Engineer: The target is a cupin domain-containing protein from Histoplasma, possibly one domain of it, with residues numbered sequentially along the chain: MSDEQTPQRVITTHDASAASIFDTSVPTTVPVVEFPSGLATFSTQYATEGFPVSLSANTDIQIYCNHLANPGGIVINNGTIMRTIVMKPGGLSHMHRTISVDTGVVIDGSLELLLDSGESRILRKGDVFVQRATMHMWKNTSSTEPATMVVFTQPCAPLEVAGKLLEEEHRV
The starting binder is a nanobody, also numbered sequentially rather than by an antibody scheme: DVQLVESGGGLVQPGGSLRLSCAASESIVSKYSMAWYRQGPGEQRELVAVITTGGSISYADSVKGRFTISRDNAKNMVYLLMSNLRPEDTAVYYCNRIYAGPWGQGTQVTVSS
Everything said here about structure or binding comes from computed models; none of it has been measured. The first variant is Y32R, in CDR1. How does it fare?

Analyst: Predicted binding is reduced, so the start stays the current lead. The binder's Tyr32 packs against target Gly72 and Gly73, and Arg32 keeps only the Gly72 contact. A likely reason is that a flat aromatic ring suits this bare glycine surface better than a charged chain does.

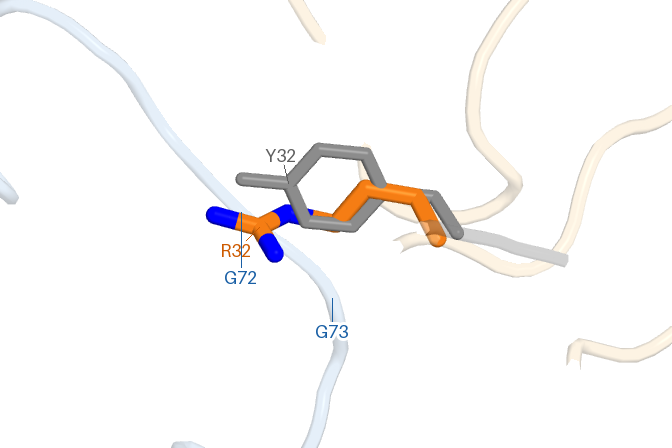
Close-up of Y32R, with the old side chain gray, the new one orange and target residues Gly72 and Gly73 blue. Dashes in these pictures mark polar contacts in a single prediction; the discussion ignores those that don't recur across predictions.

Engineer: Next is a double substitution, S56E/Y99L, with one change in CDR2 and one in CDR3.

Analyst: Predicted binding is unchanged, and the lead stands. Binder residue 56 grazes target Glu168 either way. Tyr99 lies among target Phe35, Phe42, Pro71, Gly72, Gly73, Ile74 and Arg83, with a hydrogen bond to Arg83. Leu99 gives up that bond and the Pro71, Gly72 and Arg83 contacts, but keeps Phe35, Phe42, Gly73 and Ile74. Perhaps the greasy contacts it retains are enough, though the pairing leaves this uncertain.

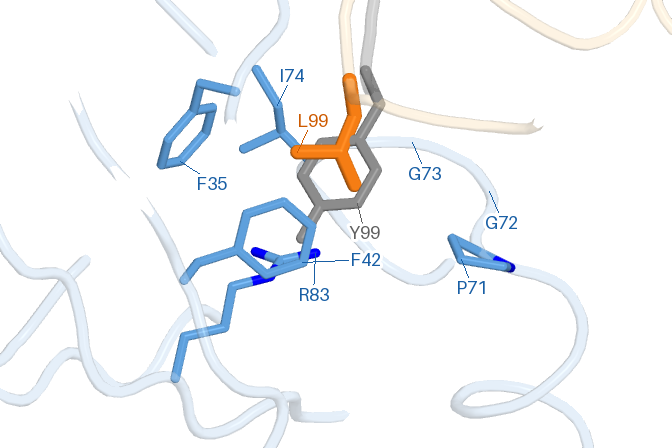
Close-up of Y99L, with target residues Phe35, Phe42, Pro71, Gly72, Gly73, Ile74 and Arg83.

Engineer: S56W puts a large aromatic at that CDR2 position, on its own.

Analyst: It is disfavored by the calculation, and the lead is kept. Ser56 only brushes target Glu168, and with Trp56 the model no longer settles on a reliable placement. The likely problem is bulk at a spot where the small serine makes little contact.

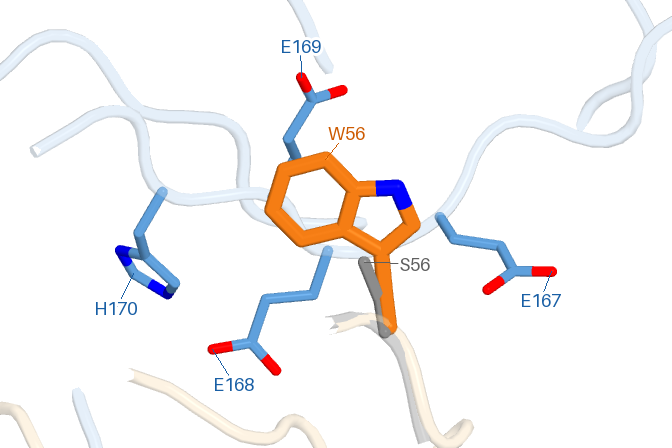
Close-up of S56W, with target residues Glu167, Glu168, Glu169 and His170.

Engineer: Then I98W/Y99I, two neighboring substitutions in CDR3.

Analyst: Predicted binding is greatly reduced, and the lead does not move. Ile98 packs on target His170, while Tyr99 fills the pocket described above. With both changed, no dependable binding arrangement emerges, so there are no new contacts to interpret. The larger Trp98 may not fit, but the pair cannot show which change does the harm.

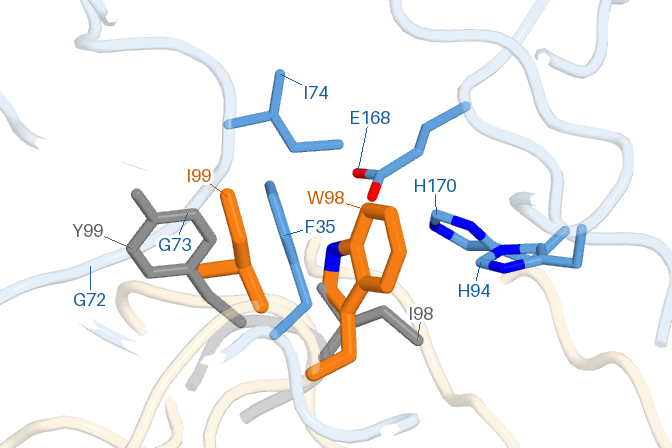
Close-up of I98W and Y99I, with target residues Phe35, Gly72, Gly73, Ile74, His94, Glu168 and His170.

Engineer: Back in CDR2, what does T52Y do?

Analyst: The calculation strongly disfavors it, leaving the lead in place. Thr52 packs on target Glu168, and once it becomes tyrosine the predicted complex loses its definition. Size is the simplest inference: the threonine is compact, and the ring is not.

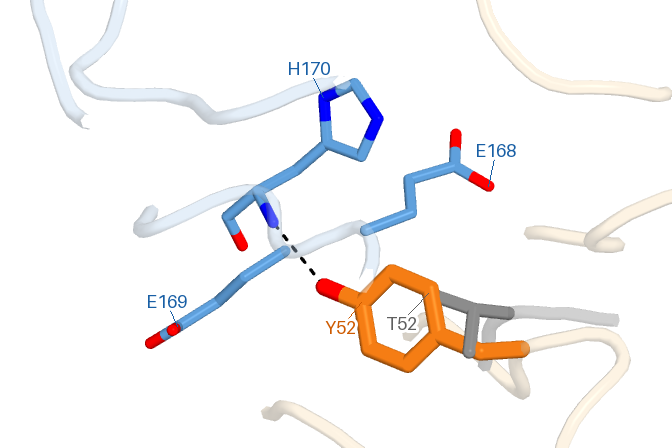
Close-up of T52Y, with target residues Glu168, Glu169 and His170.

Engineer: The same position can carry a positive charge instead: T52K, facing that glutamate.

Analyst: Here too, predicted binding falls sharply and the lead is retained. Opposite charges should attract, yet Lys52 yields no trustworthy pose next to target Glu168. Any benefit from charge apparently doesn't make up for the longer side chain.

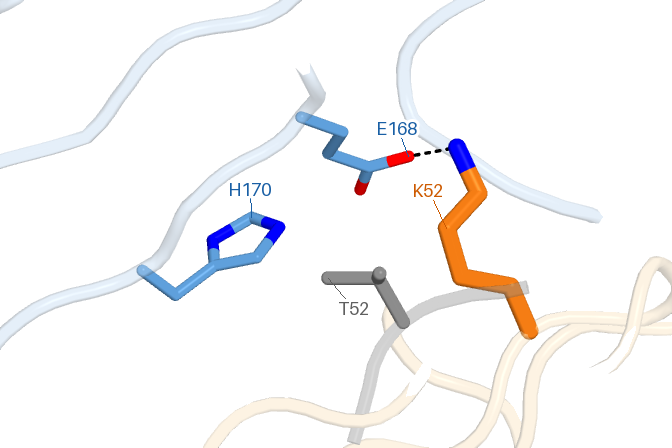
Close-up of T52K, with target residues Glu168 and His170.

Engineer: S33N/S58N swaps two serines for asparagines, one in CDR1 and one in CDR2.

Analyst: Predicted binding is reduced, so neither substitution is carried forward. Asn33 preserves the hydrogen bond that Ser33 makes to target Glu168. Ser58 hydrogen-bonds to the backbone of target His170, whereas Asn58 merely packs there. Binder Tyr99 gains packing and a hydrogen bond with His170, which evidently doesn't compensate. The lost bond at 58 may contribute, but the two changes aren't separated.

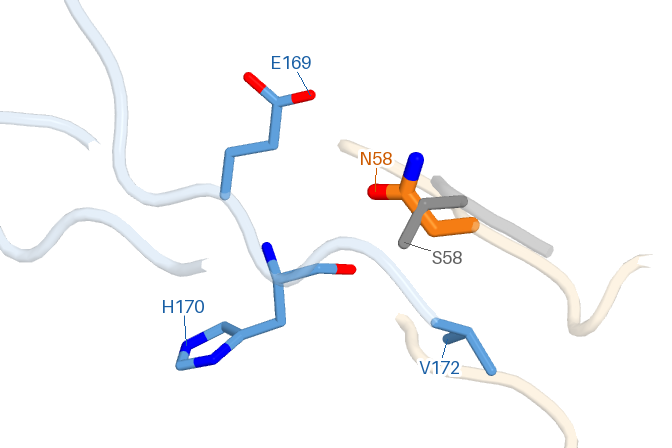
Close-up of S58N, with target residues Glu169, His170 and Val172.

Engineer: T52V/I98V makes two conservative changes, in CDR2 and CDR3.

Analyst: Predicted binding is unchanged, and the lead remains the start. Val52 still packs on target Glu168 and Val98 on His170, with Tyr99 also reaching His170. Valine is close in size to both residues it replaces, which probably explains the tolerance.

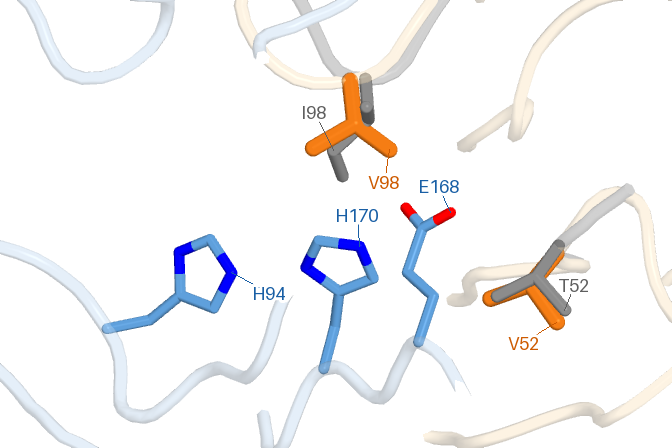
Close-up of T52V and I98V, with target residues His94, Glu168 and His170.

Engineer: A100Y enlarges a small CDR3 side chain.

Analyst: Predicted binding is improved, and A100Y becomes part of the current lead. Ala100 packs on target Phe42, while Tyr100 packs on Pro71. Elsewhere, binder Ser58 adds a hydrogen bond to the backbone of target Val172 and Tyr99 packs on His170, while Ala60 loses its Val172 contact. Contacts are rearranged rather than simply added, so they don't settle the cause.

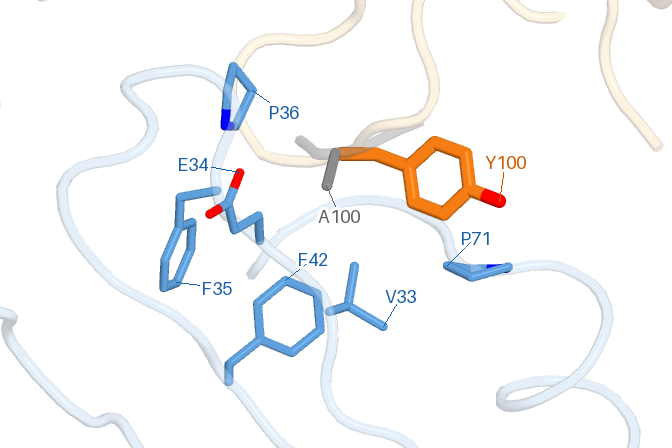
Close-up of A100Y, with target residues Val33, Glu34, Phe35, Pro36, Phe42 and Pro71.

Engineer: On that lead, S56Y/Y99I changes CDR2 and CDR3 together.

Analyst: This pair is disfavored by the calculation, and the A100Y lead holds. Tyr56 packs on target Glu169, which Ser56 only skims. Tyr99 contacts Ile74 and His170 in this lead; Ile99 loses His170 but touches Phe35, Phe42, Gly73, Ile74 and Arg83. The contact list grows while the prediction worsens, so contacts alone don't explain the result.

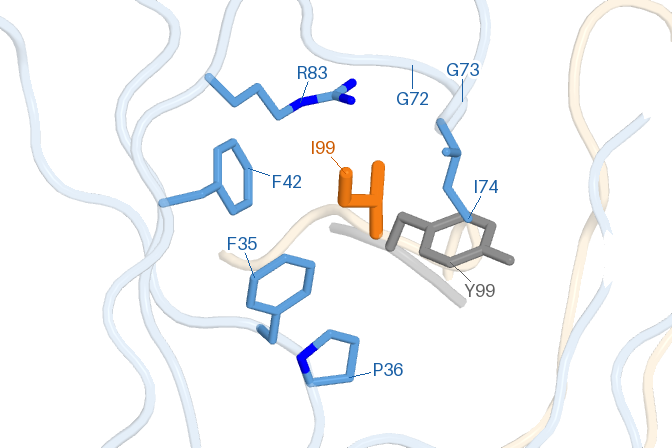
Close-up of Y99I, with target residues Phe35, Pro36, Phe42, Gly72, Gly73, Ile74 and Arg83.

Engineer: S58D replaces the CDR2 serine with an acid.

Analyst: Predicted binding is improved, and S58D joins A100Y in the lead. Ser58 hydrogen-bonds to the backbone of target His170 and Val172. Asp58 keeps the Val172 bond, gives up the His170 one and packs on Arg171. The attraction between a negative aspartate and a positive arginine is a plausible reason.

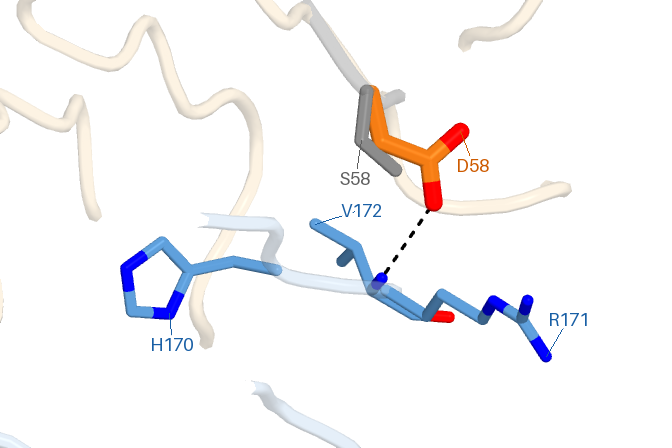
Close-up of S58D, with target residues His170, Arg171 and Val172.

Engineer: Y99F removes only a hydroxyl group from CDR3.

Analyst: Predicted binding is unchanged, so Tyr99 stays. Both Tyr99 and Phe99 pack on target Ile74 and His170. The ring seems to do the work in this lead, with the hydroxyl dispensable.

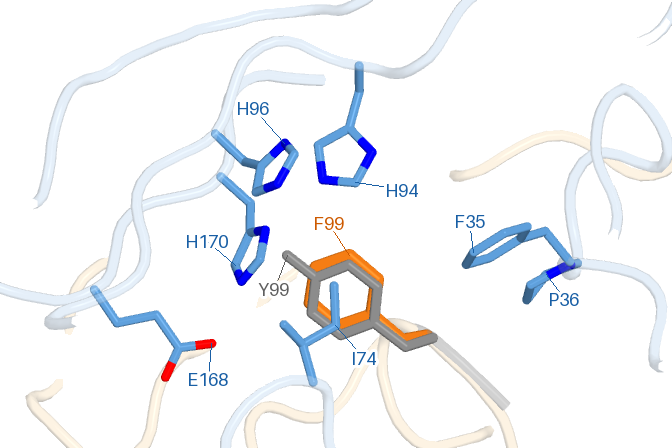
Close-up of Y99F, with target residues Phe35, Pro36, Ile74, His94, His96, Glu168 and His170.

Engineer: Y59W trades one aromatic for a larger one at the end of CDR2.

Analyst: Predicted binding is reduced, and the lead is untouched. Tyr59 and Trp59 alike have only marginal contact with target Val172, and binder Tyr99 picks up packing on His96. Nothing in these contacts accounts for the loss.

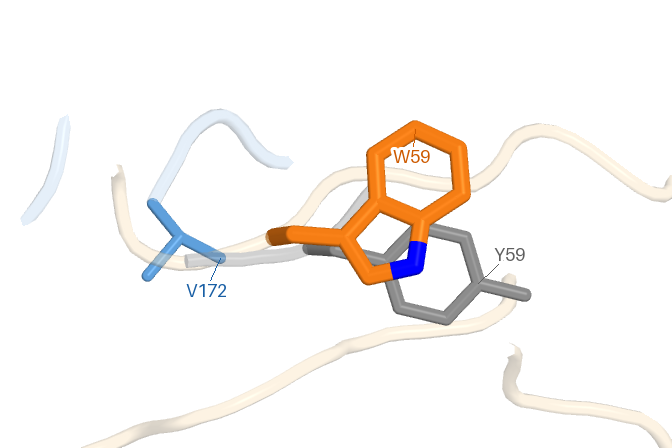
Close-up of Y59W, with target residue Val172.

Engineer: Y100G strips the side chain from the CDR3 position altered earlier.

Analyst: Predicted binding is unchanged, and the lead keeps Tyr100. That tyrosine packs on target Phe42 and Pro71, while Gly100 has only a faint contact with Pro36. Losing that packing at no predicted cost suggests Tyr100 contributes little in this lead, despite the earlier gain.

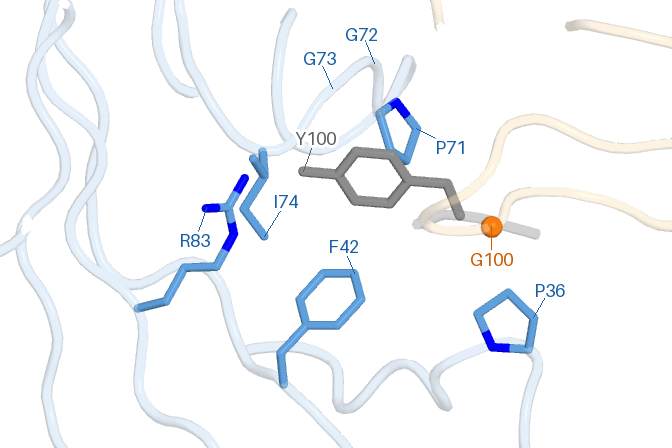
Close-up of Y100G, with target residues Pro36, Phe42, Pro71, Gly72, Gly73, Ile74 and Arg83.

Engineer: V50H/Y100W pairs a CDR2 substitution with one in CDR3.

Analyst: Predicted binding drops by a wide margin, and the lead stays. Val50 packs on target His170 and Tyr100 on Phe42 and Pro71, but the doubly changed binder has no reliably modelled position. Blame can't be assigned: His50 is more polar than valine, and Trp100 is bulkier than tyrosine.

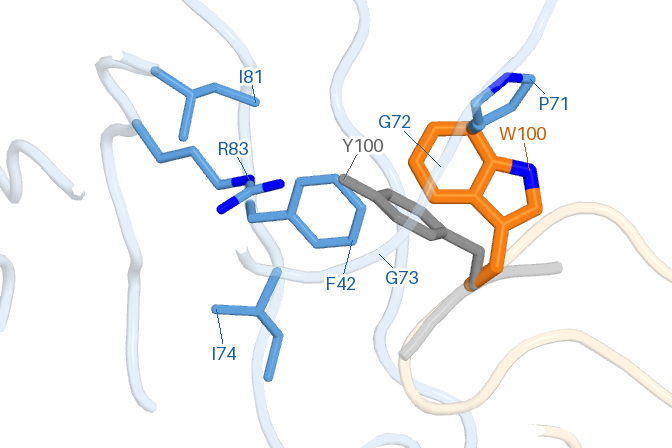
Close-up of Y100W, with target residues Phe42, Pro71, Gly72, Gly73, Ile74, Ile81 and Arg83.

Engineer: G54L adds a greasy side chain to CDR2.

Analyst: It is disfavored by the calculation, so Gly54 remains. The glycine hardly meets target Glu167; Leu54 packs on it. More contact is not better here, perhaps because a nonpolar side chain is a poor partner for a charged glutamate.

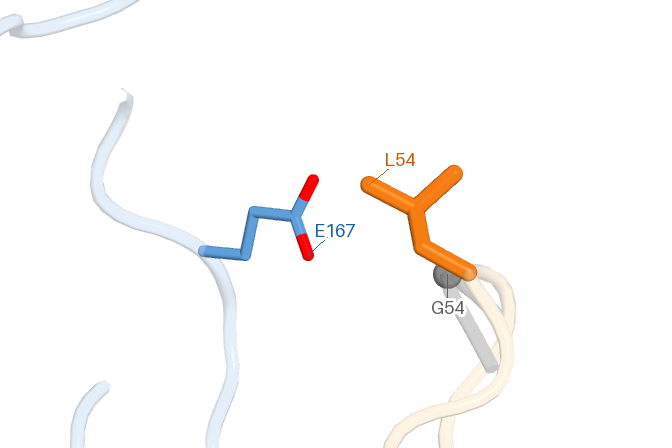
Close-up of G54L, with target residue Glu167.

Engineer: R97I/Y100F makes two CDR3 positions more hydrophobic.

Analyst: Predicted binding is improved, and both substitutions enter the lead alongside S58D. Arg97 hydrogen-bonds to the backbone of target Pro71; Ile97 packs on Gly72 instead. Tyr100 touches Phe42 and Pro71, whereas Phe100 packs on Phe35, Phe42, Gly72, Gly73, Ile74 and Arg83. The binder's framework also gains contacts: Gln44 with Ser37, Arg45 with Pro36 and Leu47 with His94. Greater nonpolar packing is the likely reason, but the two changes can't be credited separately.

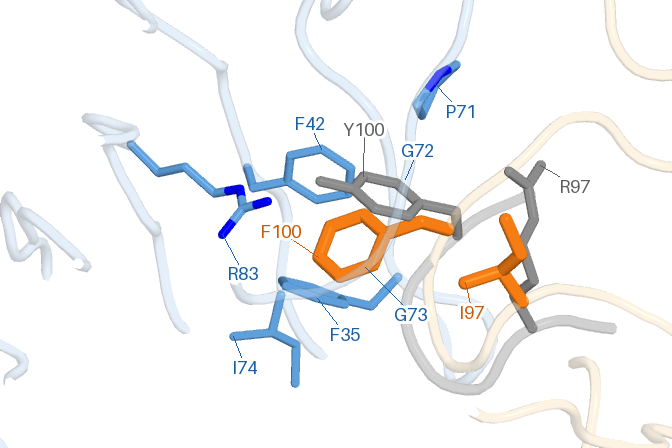
Close-up of R97I and Y100F, with target residues Phe35, Phe42, Pro71, Gly72, Gly73, Ile74 and Arg83.

Engineer: S33R places a long, positive side chain in CDR1, near the target's glutamates.

Analyst: Predicted binding is greatly reduced, and the lead stands. Ser33 hydrogen-bonds to target Glu168, and Arg33 leaves the model without a credible pose. As with T52K, opposite charge is not enough, and the side chain's size is the likelier obstacle.

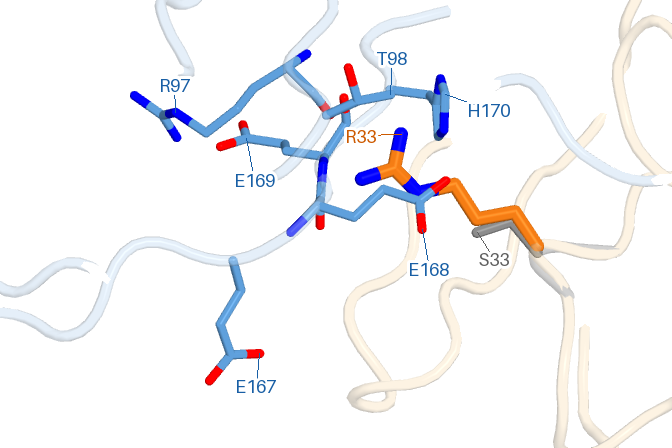
Close-up of S33R laid onto the earlier design's pose, with target residues Arg97, Thr98, Glu167, Glu168, Glu169 and His170.

Engineer: Which design finishes best, then?

Analyst: The lead carrying S58D, R97I and A100F relative to the start. Its predicted binding is far better than the starting design's, and its interface is modelled with confidence. Its sequence: DVQLVESGGGLVQPGGSLRLSCAASESIVSKYSMAWYRQGPGEQRELVAVITTGGSIDYADSVKGRFTISRDNAKNMVYLLMSNLRPEDTAVYYCNIIYFGPWGQGTQVTVSS

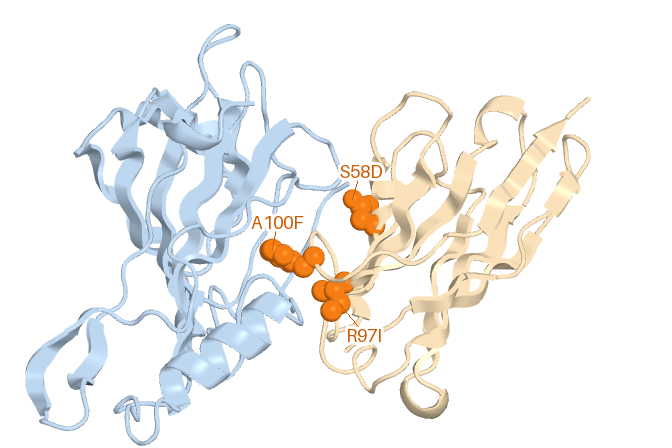
The whole final complex, target pale blue and binder pale orange, with the side chains that differ from the start as orange spheres.

Engineer: What does this target want from a binder?

Analyst: The predictions favor a nonpolar CDR3 set against the target's Phe35, Phe42 and Gly72 to Ile74. Phenylalanine at 100 and isoleucine at 97 do well together, though their shares are unknown. Position 99 accepts tyrosine or phenylalanine; leucine held level only alongside S56E, and isoleucine appeared only in pairs that lost. In CDR1, Tyr32 is preferred over arginine against the glycines.

Around target Glu167 to Val172, the predictions favor small, well-placed side chains. Ser33 hydrogen-bonds to Glu168, and position 52 suits threonine, probably valine too, but not tyrosine or lysine. Aspartate at 58 is favored, bonding to the Val172 backbone. Valine at 50 and isoleucine at 98 pack on His170; valine at 98 also appears tolerated.

What to avoid is bulk in the tight parts of CDR1 and CDR2, even when its charge looks complementary. Tryptophan at 56 or 59 and leucine at 54 are also disfavored. Nor is a longer contact list a reliable guide: G54L gains packing and still loses ground.